The target is the YfcL protein from Marinomonas.

Target sequence: MTLNFSERADQLTDQLRIIEHESHDSDELFYCAYILGLLGLHSSVEGDGSLTFDQYFYNELQATISAENLTEEDRAAINTLWKKVTT

Starting antibody Fv, numbered sequentially along each chain: VH: QVQLQQSGPRLVRPSQTLSLTCAISGDSITSERKHWSWIRQSPSRGLEWLGRTYYSSSWKNKYAVSVESRITVNPDTSRNQFTLQLNSVTPEDTALYYCARGDGGEGHRFAFEYWGQGTLVTVSS VL: QSALTQPASVSGSPGQSITISCTGTSSSIGIGIFVHWYQQHPDKAPKVLLYEASNRASGVSSRFSGSKSGNTASLTISGLQAEDQADYHCQSLINVRNIVFGGGTKLTVL

Here is the predicted structure of the unmutated complex.
Amino acid sequence: MTLNFSERADQLTDQLRIIEHESHDSDELFYCAYILGLLGLHSSVEGDGSLTFDQYFYNELQATISAENLTEEDRAAINTLWKKVTT
Amino acid sequence: QVQLQQSGPRLVRPSQTLSLTCAISGDSITSERKHWSWIRQSPSRGLEWLGRTYYSSSWKNKYAVSVESRITVNPDTSRNQFTLQLNSVTPEDTALYYCARGDGGEGHRFAFEYWGQGTLVTVSS
Amino acid sequence: QSALTQPASVSGSPGQSITISCTGTSSSIGIGIFVHWYQQHPDKAPKVLLYEASNRASGVSSRFSGSKSGNTASLTISGLQAEDQADYHCQSLINVRNIVFGGGTKLTVL
């Protein structure tokens, strides 16, 4: 059964908080906070049926990290964490 | 108890380098989840985060865009301290400088629970 | 200008309640990730009051409360006392590089 946008956003948030709780890595904690903040901003969006929440949010995440003054190391780490959460 | 003790000169001439030291007691500079920051305060700018150093498999730094071309924050694990170097100072760098420990963990989310006593640095000829 | 906007000053009488706002931009992150509040008395370093908009730090009176809605966080101080006269700062994480403080609010207790 496919979760709606708010349900999937909540599931991903819960998974990120588990990673955050278990983490001893300062960088991982920082990137968790970054993605958690963005999930909070996008969790009330309703899909139109053309994308899953994961596809929608990935697109928004890429747009956001492309627009920000981040290093390639930061971009790669954010994407690695996203893959860890979604698999 | 965690304490941060600052030291360094209080008067610096324009174009020179501002250097400050923050000694840590009651904690280790390599503590997991912790970030070690410099923050300054002036009437015109309020509180301004400048940069941090932290240990995450290796030593890493993040700097505010406004000072990134002039700033270096260095850890010294043997002395359990960290330093600020701010190059090419001008009178606009006159401020009260603080060191602080940030905590990235759940429940703290990069808030600064521990601060040094502050060092007023004047940049003047 | 700070990315987080606070009123420069607020005032109140003993026993009153006052609220201090902290407003972010309408950028993609808005007010930023997680908001914290600090109290700073004259000649002292800031001291954390609230973590994550509303969670009081250890030893902080229940007269201090906070909320966050949309692009604005609010600190409310009820039952004002003379000792509450101080500067108040909000702080958030705007992106992976930038930790940002609001411009600060001077509270005067009349």
């Amino acid at each position: 059964m496919t979760l709606n946008f708010s349900e999937r956003a909540d599931q991903l948030t819960d998974q990120l908080r588990i990673i955050e709780h278990e983490s001893h890595d300062s960088d991982e904690l920082f990137y968790c906070a970054y993605i958690l903040g963005l999930l909070g901003l996008h969790s009330s969006v309703e899909g139109d049926g053309s994308l899953t929440f994961d596809q929608y949010f990935y697109n928004e995440l890429q747009a956001t990290i492309s627009a920000e003054n981040l290093t390639e190391e930061d971009r790669a780490a954010i994407n690695t964490l996203w893959k860890k959460v979604t698999t | 108890q965690v304490q941060l003790q600052q030291s360094g000169p209080r008067l610096v001439r324009p174009s020179q380098t501002l250097s400050l030291t923050c000694a840590i007691s009651g904690d280790s500079i390599t503590s997991e989840r912790k970030h070690w920051s410099w923050i300054r305060q002036s009437p015109s700018r309020g509180l301004e985060w400048l940069g941090r150093t932290y240990y995450s498999s290796s030593w890493k730094n993040k700097y505010a865009v406004s000072v990134e071309s002039r700033i270096t924050v260095n850890p010294d694990t043997s002395r359990n301290q960290f330093t600020l170097q701010l190059n090419s100072v001008t009178p606009e760098d006159t401020a009260l400088y603080y060191c602080a420990r940030g905590d990235g963990g759940e429940g703290h989310r990069f808030a600064f629970e521990y601060w040094g006593q502050g060092t007023l640095v004047t940049v003047s000829s | 200008q700070s990315a987080l906007t606070q009123p420069a000053s607020v005032s109140g009488s003993p026993g009153q309640s006052i609220t201090i706002s902290c407003t972010g931009t309408s950028s993609s992150i808005g007010i930023g990730i997680f908001v914290h509040w600090y109290q700073q008395h004259p000649d002292k370093a800031p001291k954390v009051l609230l973590y994550e908009a509303s969670n009081r730090a250890s030893g902080v009176s229940s007269r201090f409360s906070g909320s966050k809605s949309g692009n604005t966080a609010s600190l409310t101080i009820s039952g004002l006392q003379a000792e509450d006269q101080a500067d108040y700062h909000c702080q958030s994480l705007i992106n992976v590089r930038n930790i940002v403080f609001g411009g600060g609010t001077k509270l005067t207790v009349l």

Nothing here was measured in an experiment: the structures and the effects on binding are all computational predictions.

What happens with E to M at heavy position 32? In the starting design, this CDR-H1 glutamate rests against target H24 and hydrogen-bonds to it.

Prediction: Binding is expected to stay about the same, so the starting design remains the current lead. Methionine still touches H24 without the hydrogen bond, which suggests that the bond adds little.

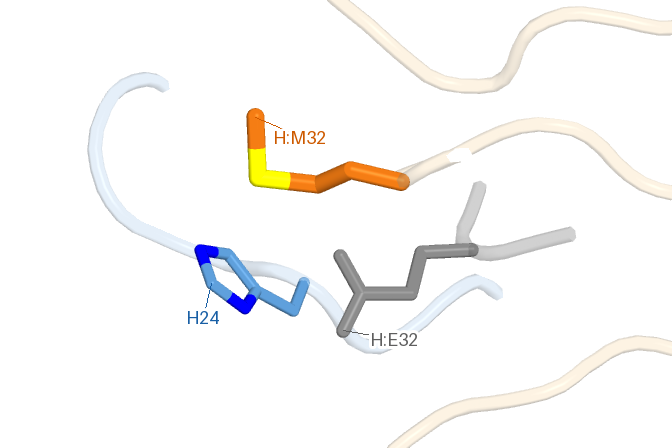
E to M at heavy position 32 beside target H24, with the old side chain gray, the new one orange and the target blue. These views use one predicted model apiece and draw its polar contacts as dashes; the text counts only contacts that most of the models share.

What about R to K at heavy position 33, together with I to N at light position 33? The arginine hydrogen-bonds to the backbone of target H21 and touches L29, while the isoleucine lies against target G37.

Prediction: Predicted affinity is essentially unchanged, and neither mutation is kept. Lysine holds the L29 contact but loses the hydrogen bond, and asparagine only grazes target R17.

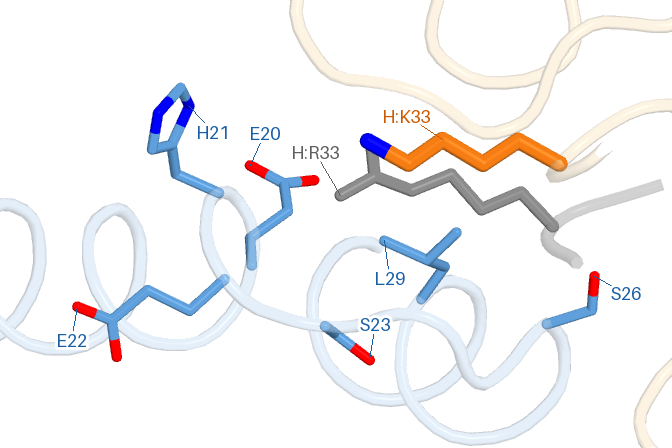
R to K at heavy position 33, with target H21, S26 and L29 among the residues shown.

How does Y to R at heavy position 54 fare? This CDR-H2 tyrosine sits against target S26 and D27 and hydrogen-bonds to D27.

Prediction: Predicted binding is weaker, so tyrosine stays. Arginine forms a salt bridge with D27 and a hydrogen bond to S26, yet a flexible charged chain may be a poor substitute for a rigid ring against this helix.

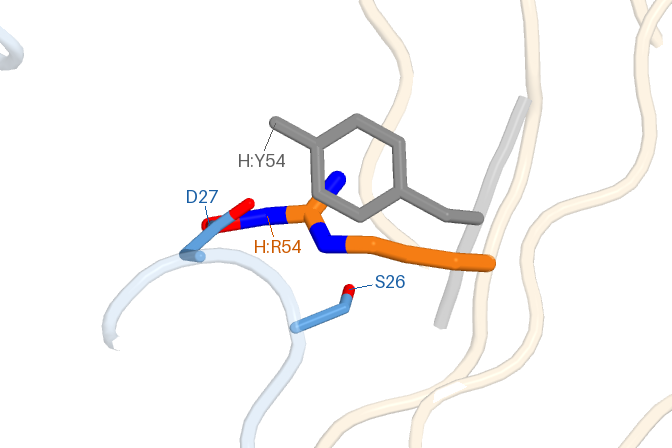
Y to R at heavy position 54, beside target S26 and D27.

What does S to R at heavy position 56 do? The serine, also in CDR-H2, hydrogen-bonds to D25 in a target loop.

Prediction: The mutation is predicted to impair binding and is dropped. Arginine lies against D25 and makes a salt bridge with it, so the contacts alone do not explain the result. Restraining and desolvating a long side chain may cost more than the pairing returns.

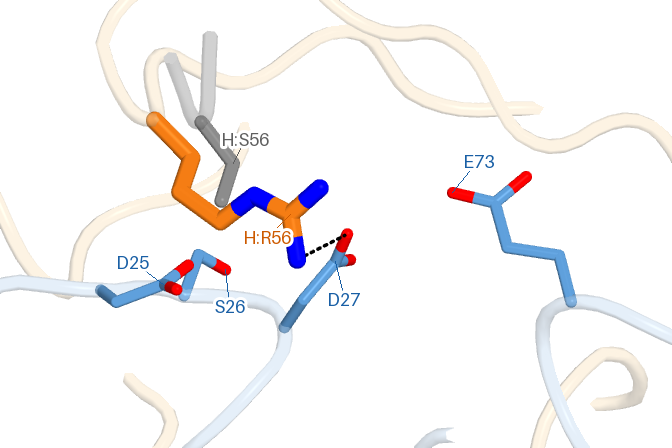
S to R at heavy position 56, with target D25, S26, D27 and E73.

And S to H at heavy position 56? The contact at stake is again the serine's hydrogen bond to target D25.

Prediction: Predicted affinity holds steady, and serine stays. Histidine touches target H24 and D25 and hydrogen-bonds to the H24 backbone. The position apparently has room for a larger polar residue, though it gains nothing from this one.

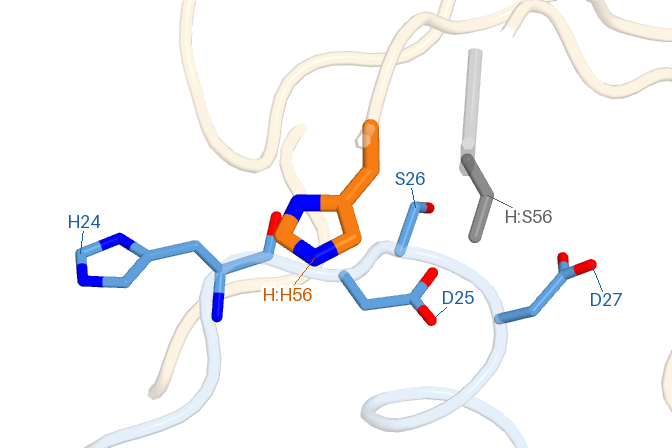
S to H at heavy position 56, with target H24 through D27.

What follows from E to T at heavy position 32? This shortens the side chain that touches and hydrogen-bonds to target H24.

Prediction: There is no real change in predicted binding, and the current lead stands. Threonine hardly reaches H24. Taken with the methionine variant, this suggests a tolerant position.

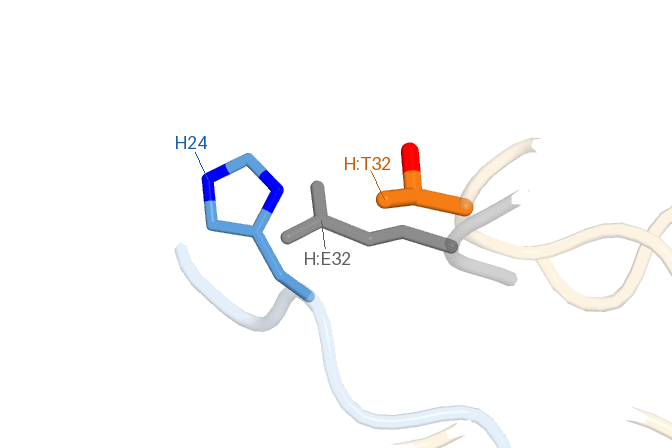
E to T at heavy position 32, beside target H24.

What about H to A at heavy position 35? This CDR-H1 histidine makes only glancing contact with target S26 and F30.

Prediction: Predicted binding is stronger, and the variant becomes the current lead. Alanine settles against F30. The backbone of heavy K34 now hydrogen-bonds to target S26, heavy F110 also reaches S26, and heavy R33 touches target H24, although F110 loses target A33. Removing bulk probably lets the loop seat more closely.

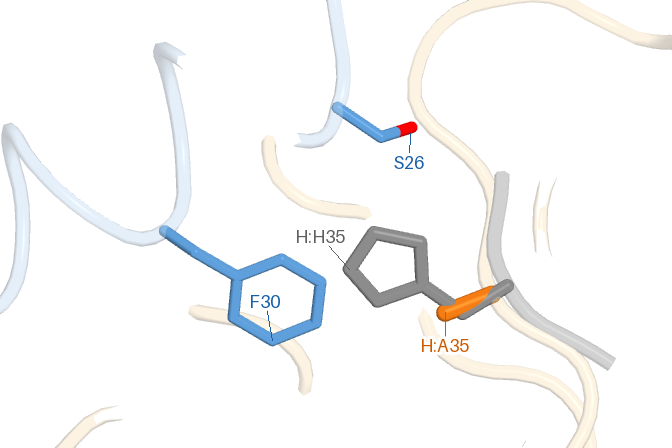
H to A at heavy position 35, with target S26 and F30.

How do R to H at heavy position 33 and Y to H at heavy position 54 fare together? In the current lead, the arginine touches target H24 and L29, hydrogen-bonds to the S23 backbone, and bonds to S26 through its own backbone. The tyrosine still covers target S26 and D27.

Prediction: Predicted affinity decreases, and the pair is set aside. Heavy H33 keeps the arginine's contacts, while heavy H54 still hydrogen-bonds to D27 but no longer rests against it. The smaller ring at 54 may be responsible, but this variant cannot separate the mutations.

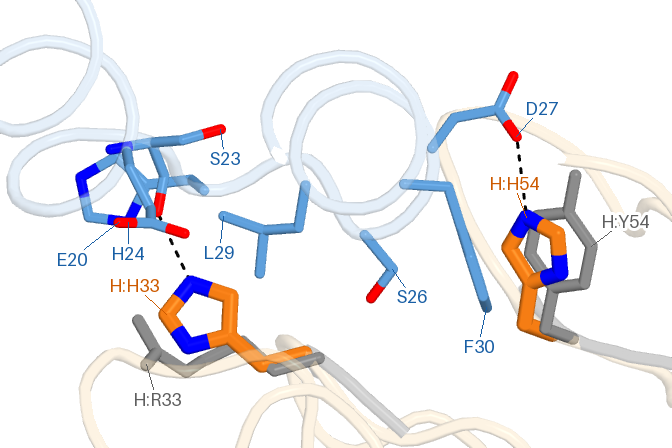
R to H at heavy position 33 and Y to H at heavy position 54, with target residues including S23, H24, S26, D27 and L29.

What if R to K at heavy position 33 comes with G to A at light position 32? The arginine engages target S23, H24, S26 and L29, whereas the glycine has no consistent partner.

Prediction: Predicted binding is much the same, so neither mutation is carried forward. Lysine retains only L29, and alanine finds no lasting contact. Once again, a long, positively charged side chain seems sufficient at heavy 33.

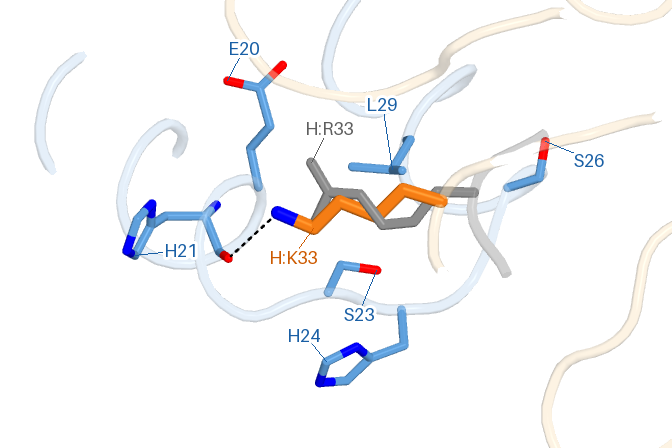
R to K at heavy position 33, shown with target residues including S23, H24, S26 and L29.

What does R to L at heavy position 33 do on its own? The arginine combines hydrogen bonds to target S23 and S26 with close contact to H24 and L29.

Prediction: Leucine is predicted to impair binding and is not kept. It touches H24 and L29, but both hydrogen bonds vanish. Heavy K34 also loses target S26, and heavy A35 loses target F30. Since lysine is tolerated, length or positive charge may help position this loop.

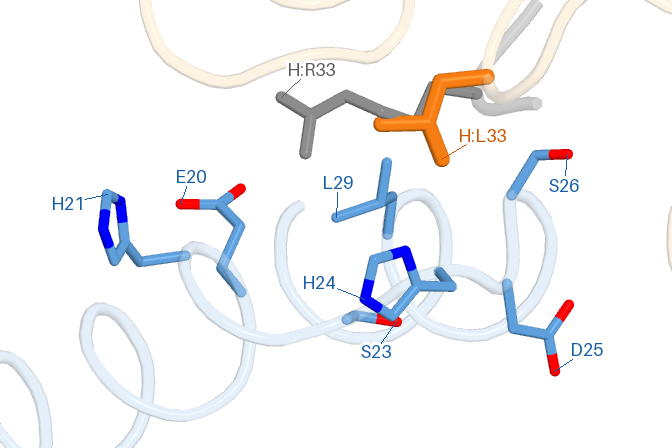
R to L at heavy position 33, with target residues including S23 through S26 and L29.

What about A to G at heavy position 35 with R to A at heavy position 109? The alanine touches target F30, and the CDR-H3 arginine forms a salt bridge with target E20.

Prediction: Predicted binding is weaker, leaving the current lead in place. Glycine loses F30, and heavy A109 only brushes target A33. Light E52 gains a salt bridge with target R17, but the backbones of heavy R33 and K34 let go of target S26. Glycine may leave CDR-H1 too loose, though either mutation could contribute.

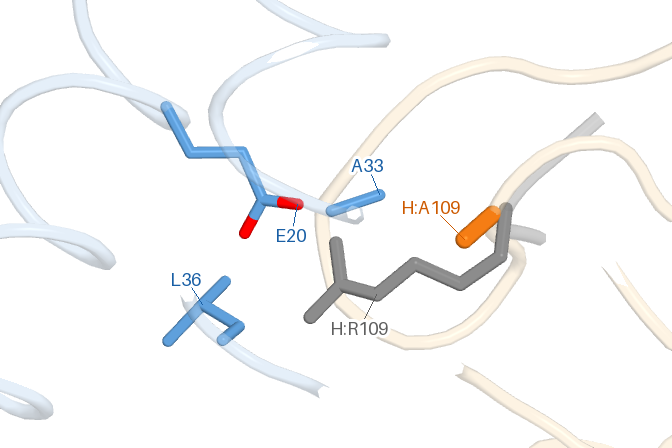
R to A at heavy position 109, with target E20, A33 and L36.

How does E to H at heavy position 106 fare? In the current lead, this CDR-H3 glutamate sits near another negative charge, target E20.

Prediction: Predicted affinity stays level, and glutamate is retained. Histidine removes the like-charge pairing but makes no stable contact of its own, so the repulsion may be minor.

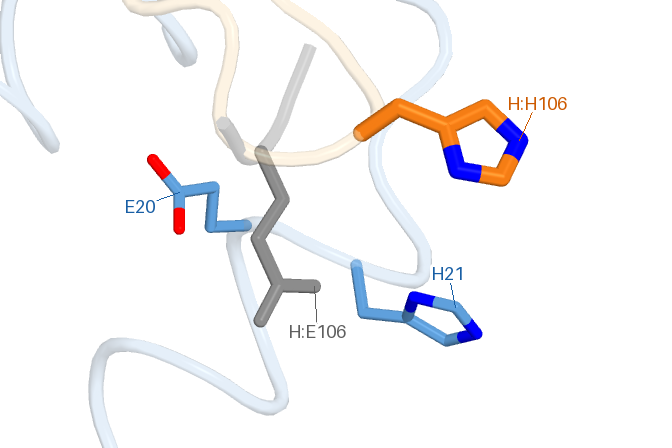
E to H at heavy position 106, with target E20 and H21.

What happens with Y to K at heavy position 54? The tyrosine lies across target S26 and D27, with a hydrogen bond to the latter.

Prediction: Predicted affinity decreases sharply, and tyrosine stays. Lysine forms salt bridges with target D25 and D27, but CDR-H1 loses its backbone bonds to S26, and heavy A35 leaves target F30. As with arginine, matching the charge of this acidic patch seems unable to replace the ring's shape.

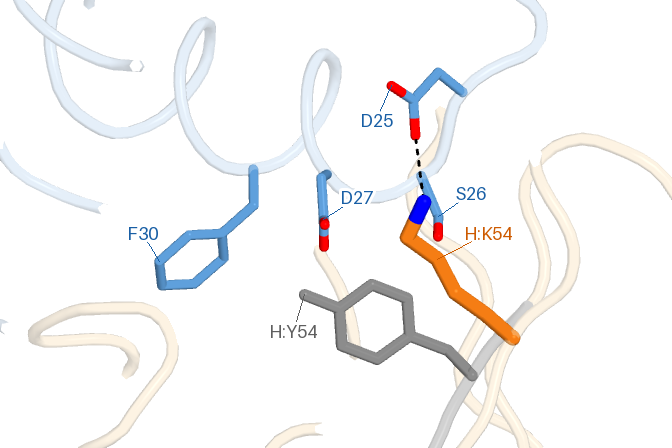
Y to K at heavy position 54, with target D25, S26, D27 and F30.

What about G to R at light position 32 plus I to L at light position 94? The glycine makes no regular contact, and the isoleucine just skims target Y34.

Prediction: Together they are predicted to impair binding, and both are dropped. Arginine reaches target L41, and leucine grazes target E68. Across the interface, heavy R33 loses its backbone bond to target S26 and heavy A35 loses target F30. The binder may shift as a whole, but which mutation would drive that is unclear.

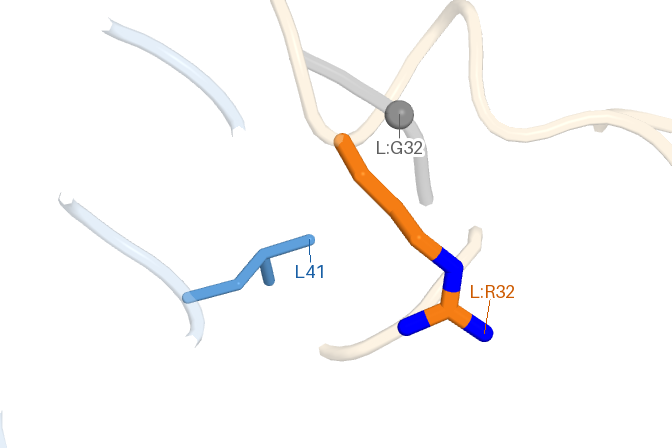
G to R at light position 32, beside target L41.

What comes of R to G at heavy position 109 with I to K at light position 33? The arginine pairs with target E20, and the isoleucine rests on target Y34 and G37.

Prediction: Predicted affinity increases, and both mutations join heavy A35 in the current lead. Glycine gives up the E20 salt bridge, while lysine makes one with target E68. Light E52 pairs with target R17, and heavy E106 trades its closeness to E20 for a hydrogen bond to target H21. Better charge pairing overall is a plausible reason, but neither mutation can take sole credit.

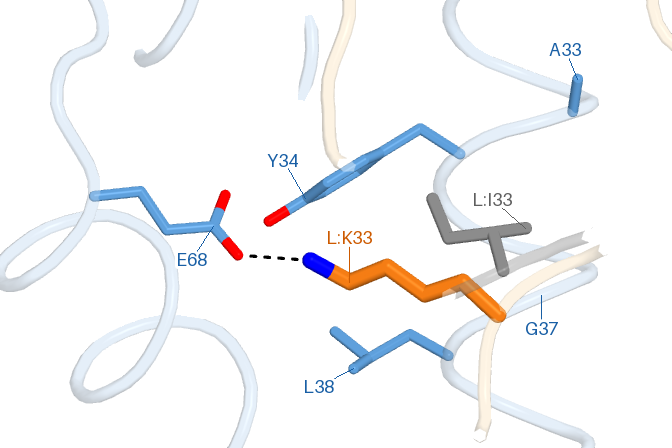
I to K at light position 33, with target A33, Y34, G37, L38 and E68.

How does R to Q at heavy position 52 fare? This CDR-H2 arginine leans on target F30.

Prediction: Predicted binding is about the same, and arginine stays. Glutamine scarcely meets F30. Heavy S56 gains a hydrogen bond to target D27 while heavy K62 loses its salt bridge with target D74, among other shifts that may cancel out.

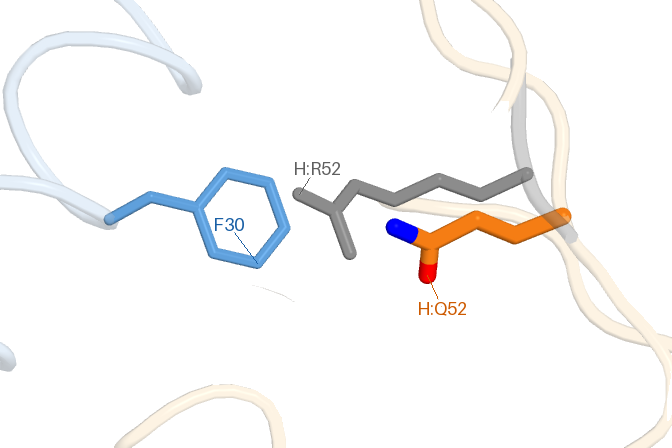
R to Q at heavy position 52, beside target F30.

What does L to F at light position 93 do? In the current lead, this CDR-L3 leucine touches target F30.

Prediction: Phenylalanine is predicted to improve binding, and the variant becomes the current lead. The ring keeps F30 and extends to target A33 and Y34, probably covering this hydrophobic helix face more fully than leucine can.

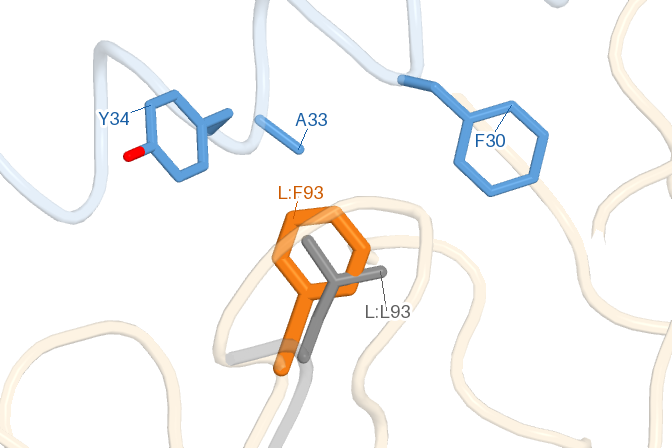
L to F at light position 93, with target F30, A33 and Y34.

That variant is the best of the series, with predicted binding far stronger than the starting design's and a confidently modelled interface. It carries H to A at heavy position 35, R to G at heavy position 109, I to K at light position 33 and L to F at light position 93.

Final design: VH: QVQLQQSGPRLVRPSQTLSLTCAISGDSITSERKAWSWIRQSPSRGLEWLGRTYYSSSWKNKYAVSVESRITVNPDTSRNQFTLQLNSVTPEDTALYYCARGDGGEGHGFAFEYWGQGTLVTVSS VL: QSALTQPASVSGSPGQSITISCTGTSSSIGIGKFVHWYQQHPDKAPKVLLYEASNRASGVSSRFSGSKSGNTASLTISGLQAEDQADYHCQSFINVRNIVFGGGTKLTVL

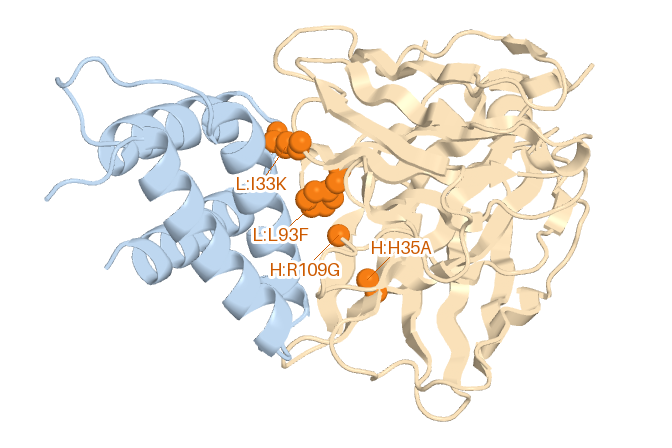
The final complex, with the target pale blue, the binder pale orange and the side chains that differ from the start as orange spheres.

So what does this target want from a binder? The predictions favor a close fit around target F30 and its helical neighbors L29, A33 and Y34. That means aromatic side chains at light 93 and heavy 54, alongside heavy F110 and light V96, and a small alanine at heavy 35, where histidine seems too bulky. Around target S23 to D27, they favor tyrosine specifically at heavy 54, a long basic residue at heavy 33, and serine or histidine at heavy 56. Heavy 32, 52 and 106 tolerate the substitutions tried.

Toward the edges, the predictions favor glycine at heavy 109 together with lysine at light 33, although in the final model that lysine lies against target G37 without its E68 salt bridge. They disfavor leucine at heavy 33, arginine or lysine at heavy 54, and arginine at heavy 56. Target D25 and D27 look like natural partners for more positive charge, but each basic residue introduced beside them forms a salt bridge and still weakens predicted binding.